# Shaping a Minibinder Against a Sel1 Repeat Protein

A tryptophan, bearing the largest of the standard side chains, sits beside a tyrosine on one helix of the target, a Sel1 repeat family protein from Alphaproteobacteria. An 88-residue helical minibinder is modelled against this surface. All structures and binding effects described here come from prediction, not laboratory measurement.

Target sequence: MGLNNPPRPSEASIWYGKAAEAGLPQAQHNLGLLRAEGRGVRKDIILAYFWLKVSSQKLISSRKALNNLHKSQKFSKDQIRKINQLLRAYYYKN

Starting binder: MLDRLREVLRALREGRDISTVLSRLERVLERARREGPFSRRERAEFYFLKGLIMEAIGRRADEMSEEDRRRYDSLSRRFREFGDEISR

Backbone model:
Amino acid sequence: MGLNNPPRPSEASIWYGKAAEAGLPQAQHNLGLLRAEGRGVRKDIILAYFWLKVSSQKLISSRKALNNLHKSQKFSKDQIRKINQLLRAYYYKN
Amino acid sequence: MLDRLREVLRALREGRDISTVLSRLERVLERARREGPFSRRERAEFYFLKGLIMEAIGRRADEMSEEDRRRYDSLSRRFREFGDEISR
């Protein structure tokens, strides 16, 4: 018997998003992983890299996850440019 | 409030009875309504802990009776409303 009313990863991602925008490293890390896997949010390797890179300034686990993403994923020049755009905008505001 | 939420999360991860954990969560929210105002950091930590708690409960969904589910649905709405209140 499947019960289809339990809390879902998509709901968790909303709250992680609010916390990540507020600068909490562990939330940024968790959101990065969700974006890399497409759990509860649309898979987006650019946003995954972005959040993991931001959180890697504070968390060794984020740095390890980022290294793993590099090993498993090729990033085009356009993707790298977009990631750098996001990073510059984030650090300008923060 | 935040320490009590952390205790709820720990209890969930340790496999404590789900009905008991839901009751603790209800009490934490009731007390939190009297504990404001909350700083920007406290609000952000609240959002993060809510996400973690929802994810932990979700992993244990098969343990919930229909009554537990109704309690959790009601509680989830109250968490959302409380989060909106402290964001103002």

The binder faces target Trp15 and Tyr16 mainly with its helix 3. Each round mutates the running best, initially the starting binder.

## Round 1: Ser74 to Ala

Grafting Ser74 to Ala onto the running best leaves its predicted grip about the same. Neither side chain at this helix 4 position holds a steady contact with the target, so the lost hydroxyl probably matters little. Serine stays.

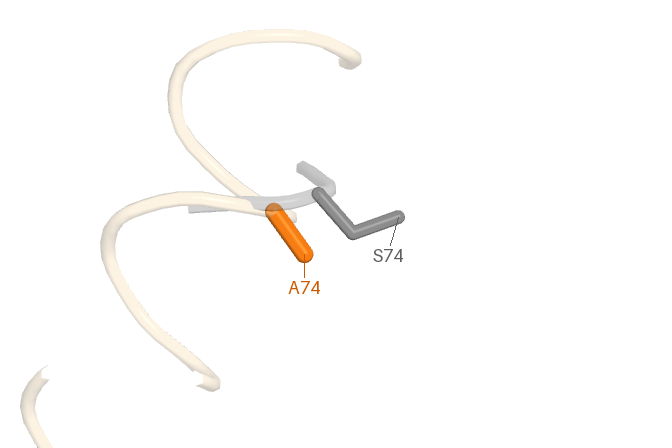
Ser74 to Ala, with the old side chain gray and the new one orange; target residues, blue in the close-ups, are too distant to appear here. Each close-up shows one of several predicted models, with close polar atoms joined by dashes; the text goes by what most predictions agree on, which may be fewer bonds.

## Round 2: Met54 to Phe

With Met54 changed to Phe, binding is expected to be looser. The flexible methionine on helix 3 rests against target Glu11, whereas the variant has no reliable bound position. A rigid ring may fit poorly among the present neighbours. Methionine stays.

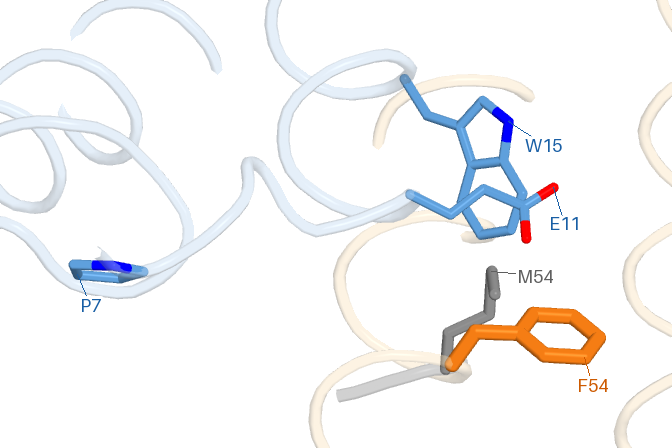
Met54 to Phe near target Pro7, Glu11 and Trp15.

## Round 3: Gly51 to Ala

In the presence of Gly51 to Ala, predicted binding appears diminished. Glycine only grazes target Ala12, Trp15 and Tyr16, while alanine presses against them. Binder Glu55 also reaches target Ala12, but binder Met54 loses target Glu11. The added methyl may shift helix 3 unfavorably in this setting, and it is dropped.

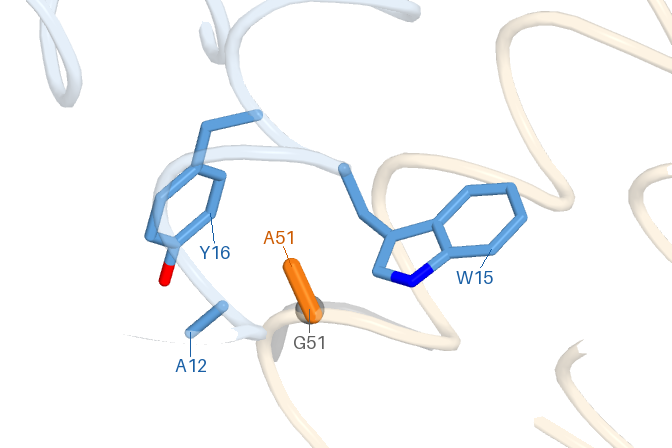
Gly51 to Ala beside target Ala12, Trp15 and Tyr16.

## Round 4: Lys50 to Glu, Glu55 to Pro, Arg69 to Ala

Introducing Lys50 to Glu, Glu55 to Pro and Arg69 to Ala greatly loosens the predicted grip, leaving no dependable complex. Lys50 lies against target Trp15, and Glu55 makes a hydrogen bond to target Tyr16 and a salt bridge with target Arg39. Arg69 has no steady partner. Proline can form neither bond and tends to break helices, making it a likely, though unisolated, cause. The set is discarded.

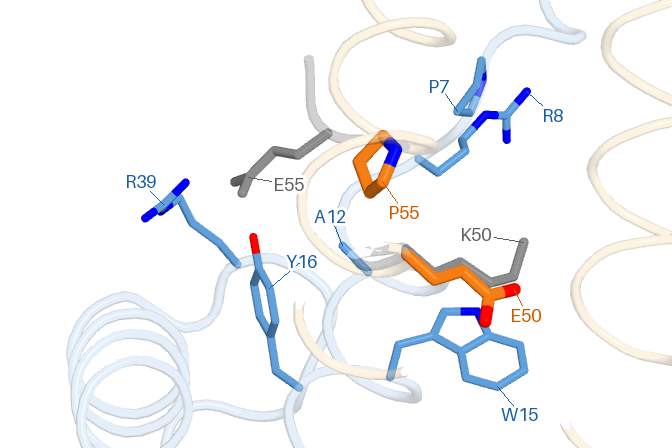
Glu55 to Pro and Lys50 to Glu, laid onto the earlier pose near target Trp15, Tyr16 and Arg39.

## Round 5: Ala44 to Leu, Leu52 to Tyr, Glu55 to Val

Combining Ala44 to Leu, Leu52 to Tyr and Glu55 to Val gives much looser predicted binding and no trustworthy placement. Ala44 skims target Ala19, Ala22 and Leu24, and Leu52 touches target Tyr16. Larger residues may crowd both spots, while valine cannot make Glu55's polar bonds. None is kept.

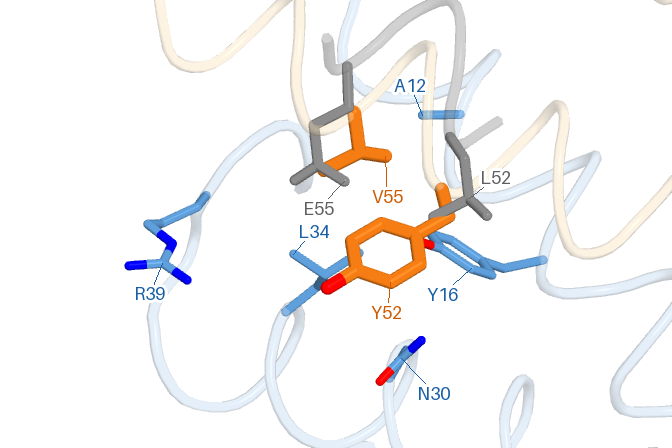
Glu55 to Val and Leu52 to Tyr near target Tyr16, Asn30 and Arg39.

## Round 6: Phe48 to Val

With Phe48 replaced by Val, modelled binding is greatly diminished and the docking becomes uncertain. The ring spans target Tyr16, Gln26 and Ala27. Valine is also hydrophobic but probably too short to cover that surface. Phenylalanine stays.

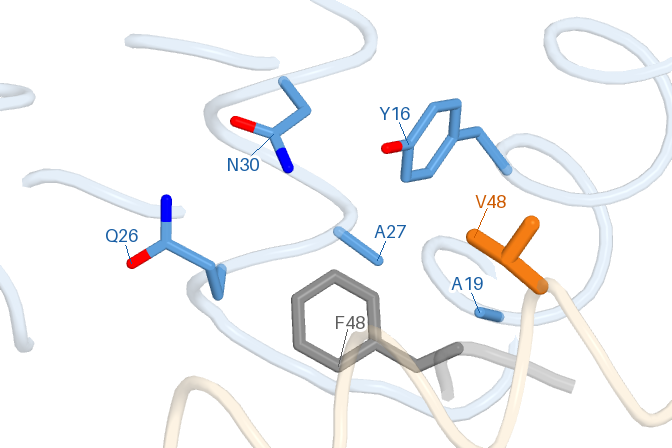
Phe48 to Val facing target Tyr16, Gln26 and Ala27.

## Round 7: Phe48 to Met, Leu52 to Arg, Met54 to Lys, Arg69 to Leu

Grafting on Phe48 to Met, Leu52 to Arg, Met54 to Lys and Arg69 to Leu sharply weakens the predicted grip. No credible complex emerges. The ring at 48 disappears, and positive charges replace hydrophobic contacts with target Tyr16 and Glu11. Any of these could contribute, and the set is rejected.

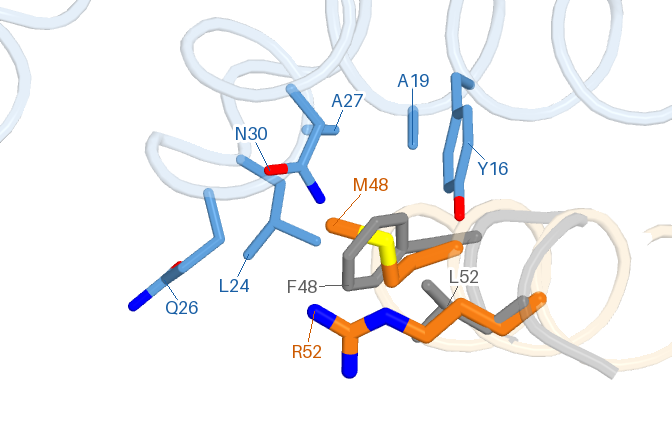
Phe48 to Met and Leu52 to Arg around target Tyr16, Gln26 and Asn30.

## Round 8: Glu45 to Gly, Tyr47 to Leu, Lys50 to Glu, Gly51 to Ser

The variant with Glu45 to Gly, Tyr47 to Leu, Lys50 to Glu and Gly51 to Ser is expected to be far looser, with no settled position. Tyr47 covers target Trp15, Lys18 and Ala19, a patch leucine may fill poorly. Glu45 only brushes target Leu24, but glycine there could destabilize the helix. The causes cannot be separated, and nothing carries forward.

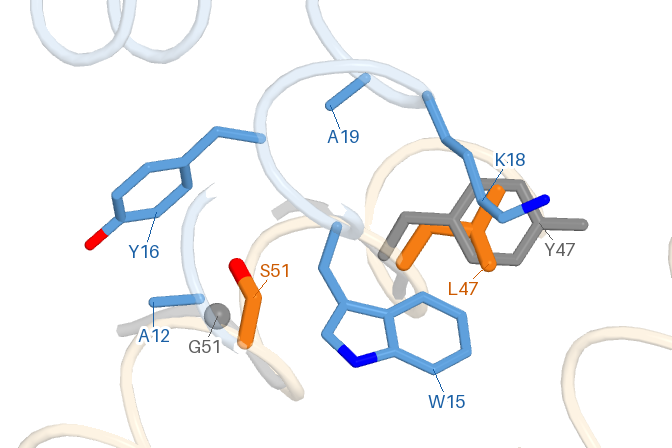
Tyr47 to Leu and Gly51 to Ser, laid onto the earlier pose beside target Trp15, Tyr16 and Lys18.

## Round 9: Glu45 to Thr, Tyr47 to Lys, Leu52 to Gln

In the presence of Glu45 to Thr, Tyr47 to Lys and Leu52 to Gln, predicted binding falls steeply and placement is unreliable. Lysine removes the ring beside target Trp15 and may repel target Lys18. The effects at 45 and at 52, next to target Tyr16, cannot be read separately. The running best stands.

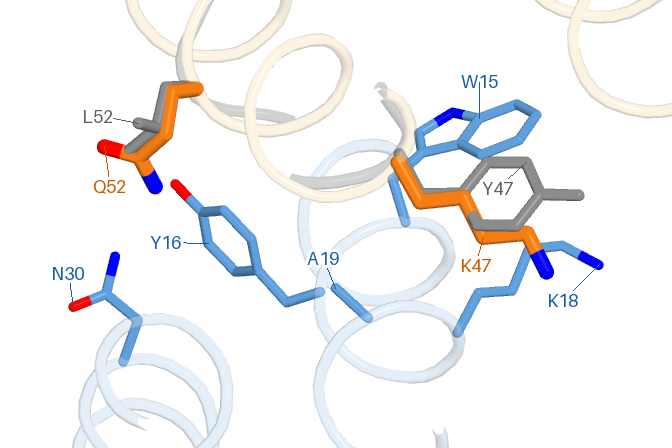
Tyr47 to Lys and Leu52 to Gln, laid onto the earlier pose near target Trp15, Tyr16 and Lys18.

## Round 10: Tyr47 to Val, Phe48 to Gln, Ile57 to Trp, Asp73 to Asn

Adding Tyr47 to Val, Phe48 to Gln, Ile57 to Trp and Asp73 to Asn greatly loosens the modelled grip, without a convincing complex. Ile57 and Asp73 have no steady target contacts, so losing the rings against target Trp15 and Tyr16 is the likelier explanation. The set is dropped.

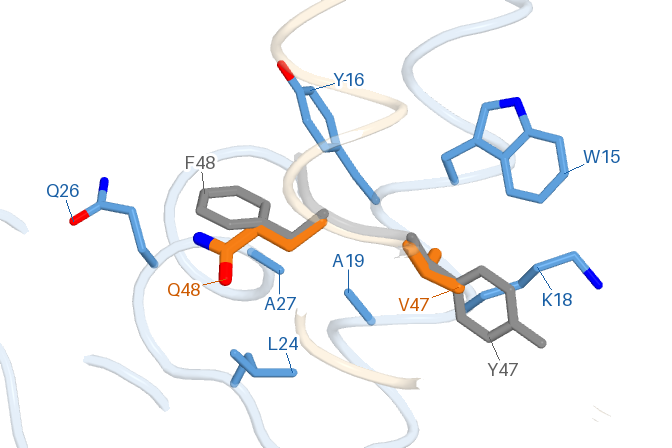
Phe48 to Gln and Tyr47 to Val, laid onto the earlier pose against target Trp15, Tyr16 and Ala19.

## Round 11: Leu52 to Tyr

Leu52 to Tyr alone is predicted to be far looser. Leucine's contact with target Tyr16 gives way to an uncertain docking, perhaps because a broad, rigid ring does not fit there. This mutation could by itself account for round 5. Leucine stays.

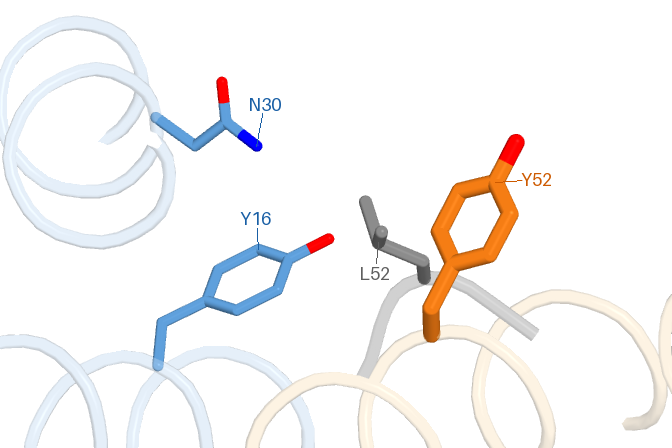
Leu52 to Tyr beside target Tyr16 and Asn30.

## Round 12: Lys50 to Ala, Gly51 to Ala, Met54 to Phe, Ser65 to Thr

In the presence of Lys50 to Ala, Gly51 to Ala, Met54 to Phe and Ser65 to Thr, predicted binding appears enhanced. Ala50 still touches target Trp15, Phe54 now meets it, and Ala51 nestles against target Ala12, Trp15 and Tyr16. Binder Glu55 reaches target Ala12, and binder Arg80 and Asp84 form salt bridges with target Glu11 and Lys18, respectively. Thr65, in a loop, has no steady contact.

Ala51 and Phe54 each lowered predicted binding alone, so context matters. Shortening Lys50 may let them settle around the tryptophan, although no variant isolates this. The combination becomes the running best.

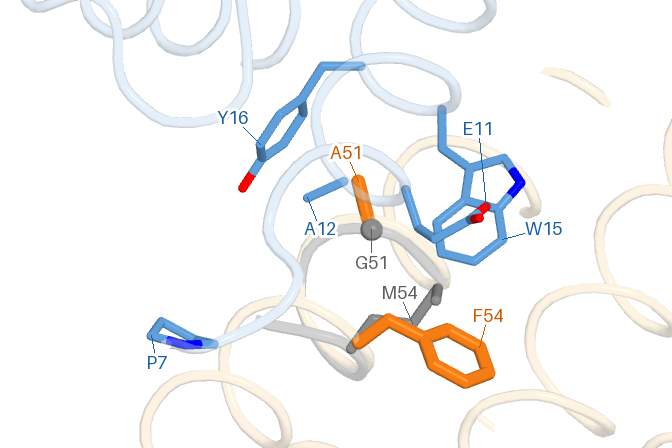
Gly51 to Ala and Met54 to Phe around target Glu11, Ala12, Trp15 and Tyr16.

## Round 13: Leu52 to Gln

Grafting Leu52 to Gln onto the running best greatly improves its predicted grip. Glutamine touches target Tyr16 only lightly, and other contacts shift. Binder Phe46 gains target Trp15, Phe54 gains target Glu11, and Glu55 leans on target Tyr16. Binder Ala51 loses target Ala12, and the Asp84 salt bridge disappears.

A slender, neutral, polar side chain may let the helix seat better. Gln52 is kept, and its benefit here suggests that round 9 suffered from its companion mutations or the earlier background.

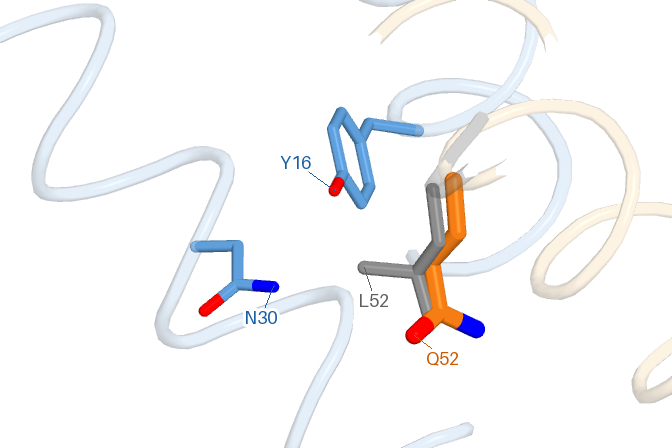
Leu52 to Gln beside target Tyr16 and Asn30.

## Round 14: Leu12 to Ile, Ala50 to Met, Phe54 to Met

With Leu12 to Ile, Ala50 to Met and Phe54 to Met, predicted binding is about level with the running best. Met50 keeps target Trp15, while Met54 retains target Glu11 and trades Trp15 for Ala12. Binder Arg80 meets target Trp15 and Asp84 regains its salt bridge, but Ser76's hydrogen bond to target Glu11 becomes a simple contact. Binder position 12, on helix 1, stays clear of the target. Gains and losses may cancel, and the set is not adopted.

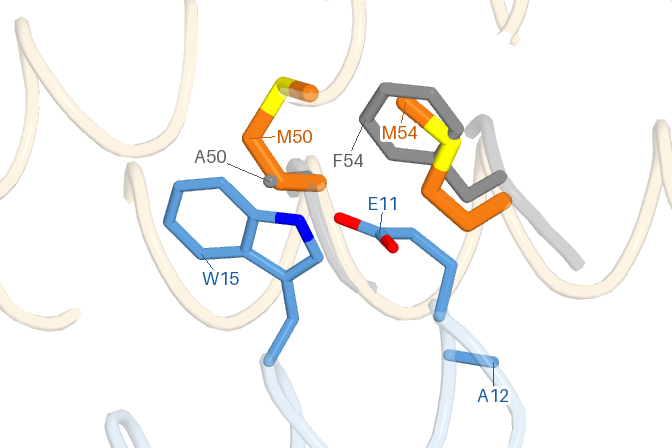
Phe54 to Met and Ala50 to Met near target Glu11, Ala12 and Trp15.

## Round 15: Arg4 to Glu, Gly58 to Glu, Asp84 to Lys

In the presence of Arg4 to Glu, Gly58 to Glu and Asp84 to Lys, modelled binding appears enhanced. Where Gly58 had no steady contact, glutamate hydrogen bonds to the backbone of target Glu11 and Ala12. Exposed amide groups at the start of a helix suit a carboxylate, making this a plausible but unisolated source of the gain.

Binder Phe54 adds target Ala12, and Ser76 exchanges its hydrogen bond to target Glu11 for simple contact. Position 84 loses its faint touch on target Lys18, and position 4 remains uninvolved. All three mutations carry forward.

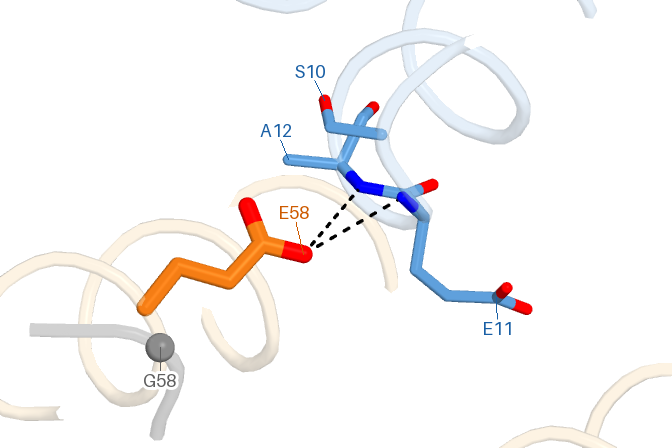
Gly58 to Glu beside target Ser10, Glu11 and Ala12.

## Round 16: Phe46 to Asp, Tyr47 to Phe, Gln52 to Arg, Phe79 to Arg

Introducing Phe46 to Asp, Tyr47 to Phe, Gln52 to Arg and Phe79 to Arg greatly loosens the predicted grip. Phe47 preserves tyrosine's contacts and Arg52 still touches target Tyr16, but Asp46 loses target Trp15. Arg79 keeps that tryptophan, reaches target Ile14 and pairs with target Glu11, while binder Arg80 loses its own bridge to Glu11. Binder Ser76 regains its hydrogen bond, and Ala44 loses target Leu24.

Replacing the rings at 46 and 79 with charges may leave the tryptophan poorly enclosed, though no single mutation can be blamed. The set is rejected.

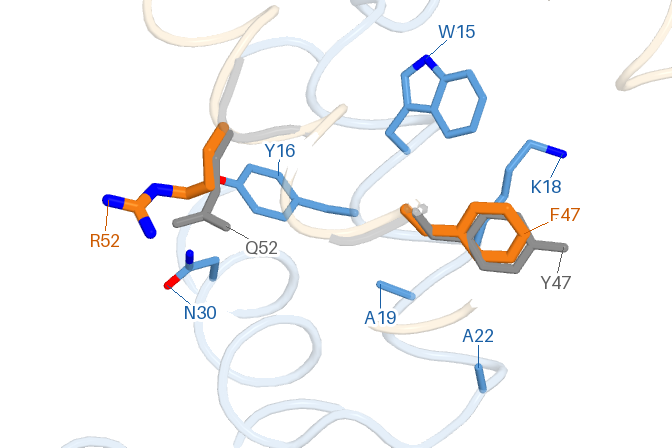
Tyr47 to Phe and Gln52 to Arg near target Trp15, Tyr16, Lys18 and Asn30.

## What the target asks of a binder

The overall best is the round 15 design, which accumulates the mutations of rounds 12, 13 and 15. It has a confidently modelled interface and is predicted to bind far better than the start.

Final binder: MLDELREVLRALREGRDISTVLSRLERVLERARREGPFSRRERAEFYFLAAQIFEAIERRADEMTEEDRRRYDSLSRRFREFGKEISR

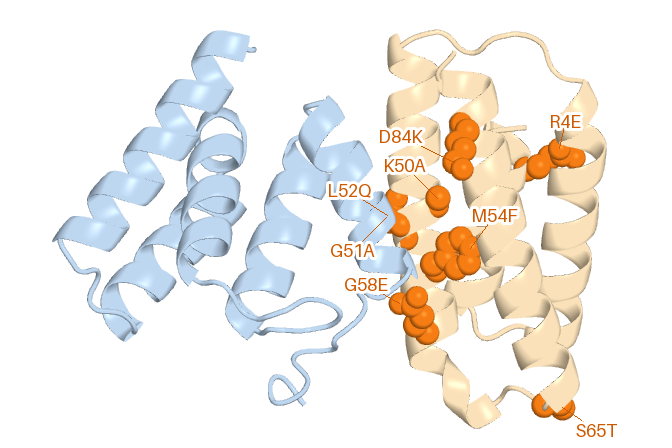
The final complex, with the target pale blue, the binder pale orange and side chains that differ from the start as orange spheres.

The predictions favor a hydrophobic enclosure for target Trp15, built from binder Phe46, Tyr47, Phe54 and Phe79, with alanines at 50 and 51. Ala51 and Phe54 are favored only within a combination, and paired methionines at 50 and 54 serve about equally well. Position 48 appears to need a large ring against target Tyr16, Gln26 and Ala27, while position 52 prefers glutamine to leucine in the improved background.

Around this core, the models favor polar partners: binder Glu55 for target Tyr16, Glu58 for the backbone of target Glu11 and Ala12, and Arg80 for the Glu11 side chain. They argue most directly against valine at 48 and tyrosine at 52. Combined mutations also caution against proline in helix 3, losing the ring at 47, and substituting charges for the aromatic residues around the tryptophan.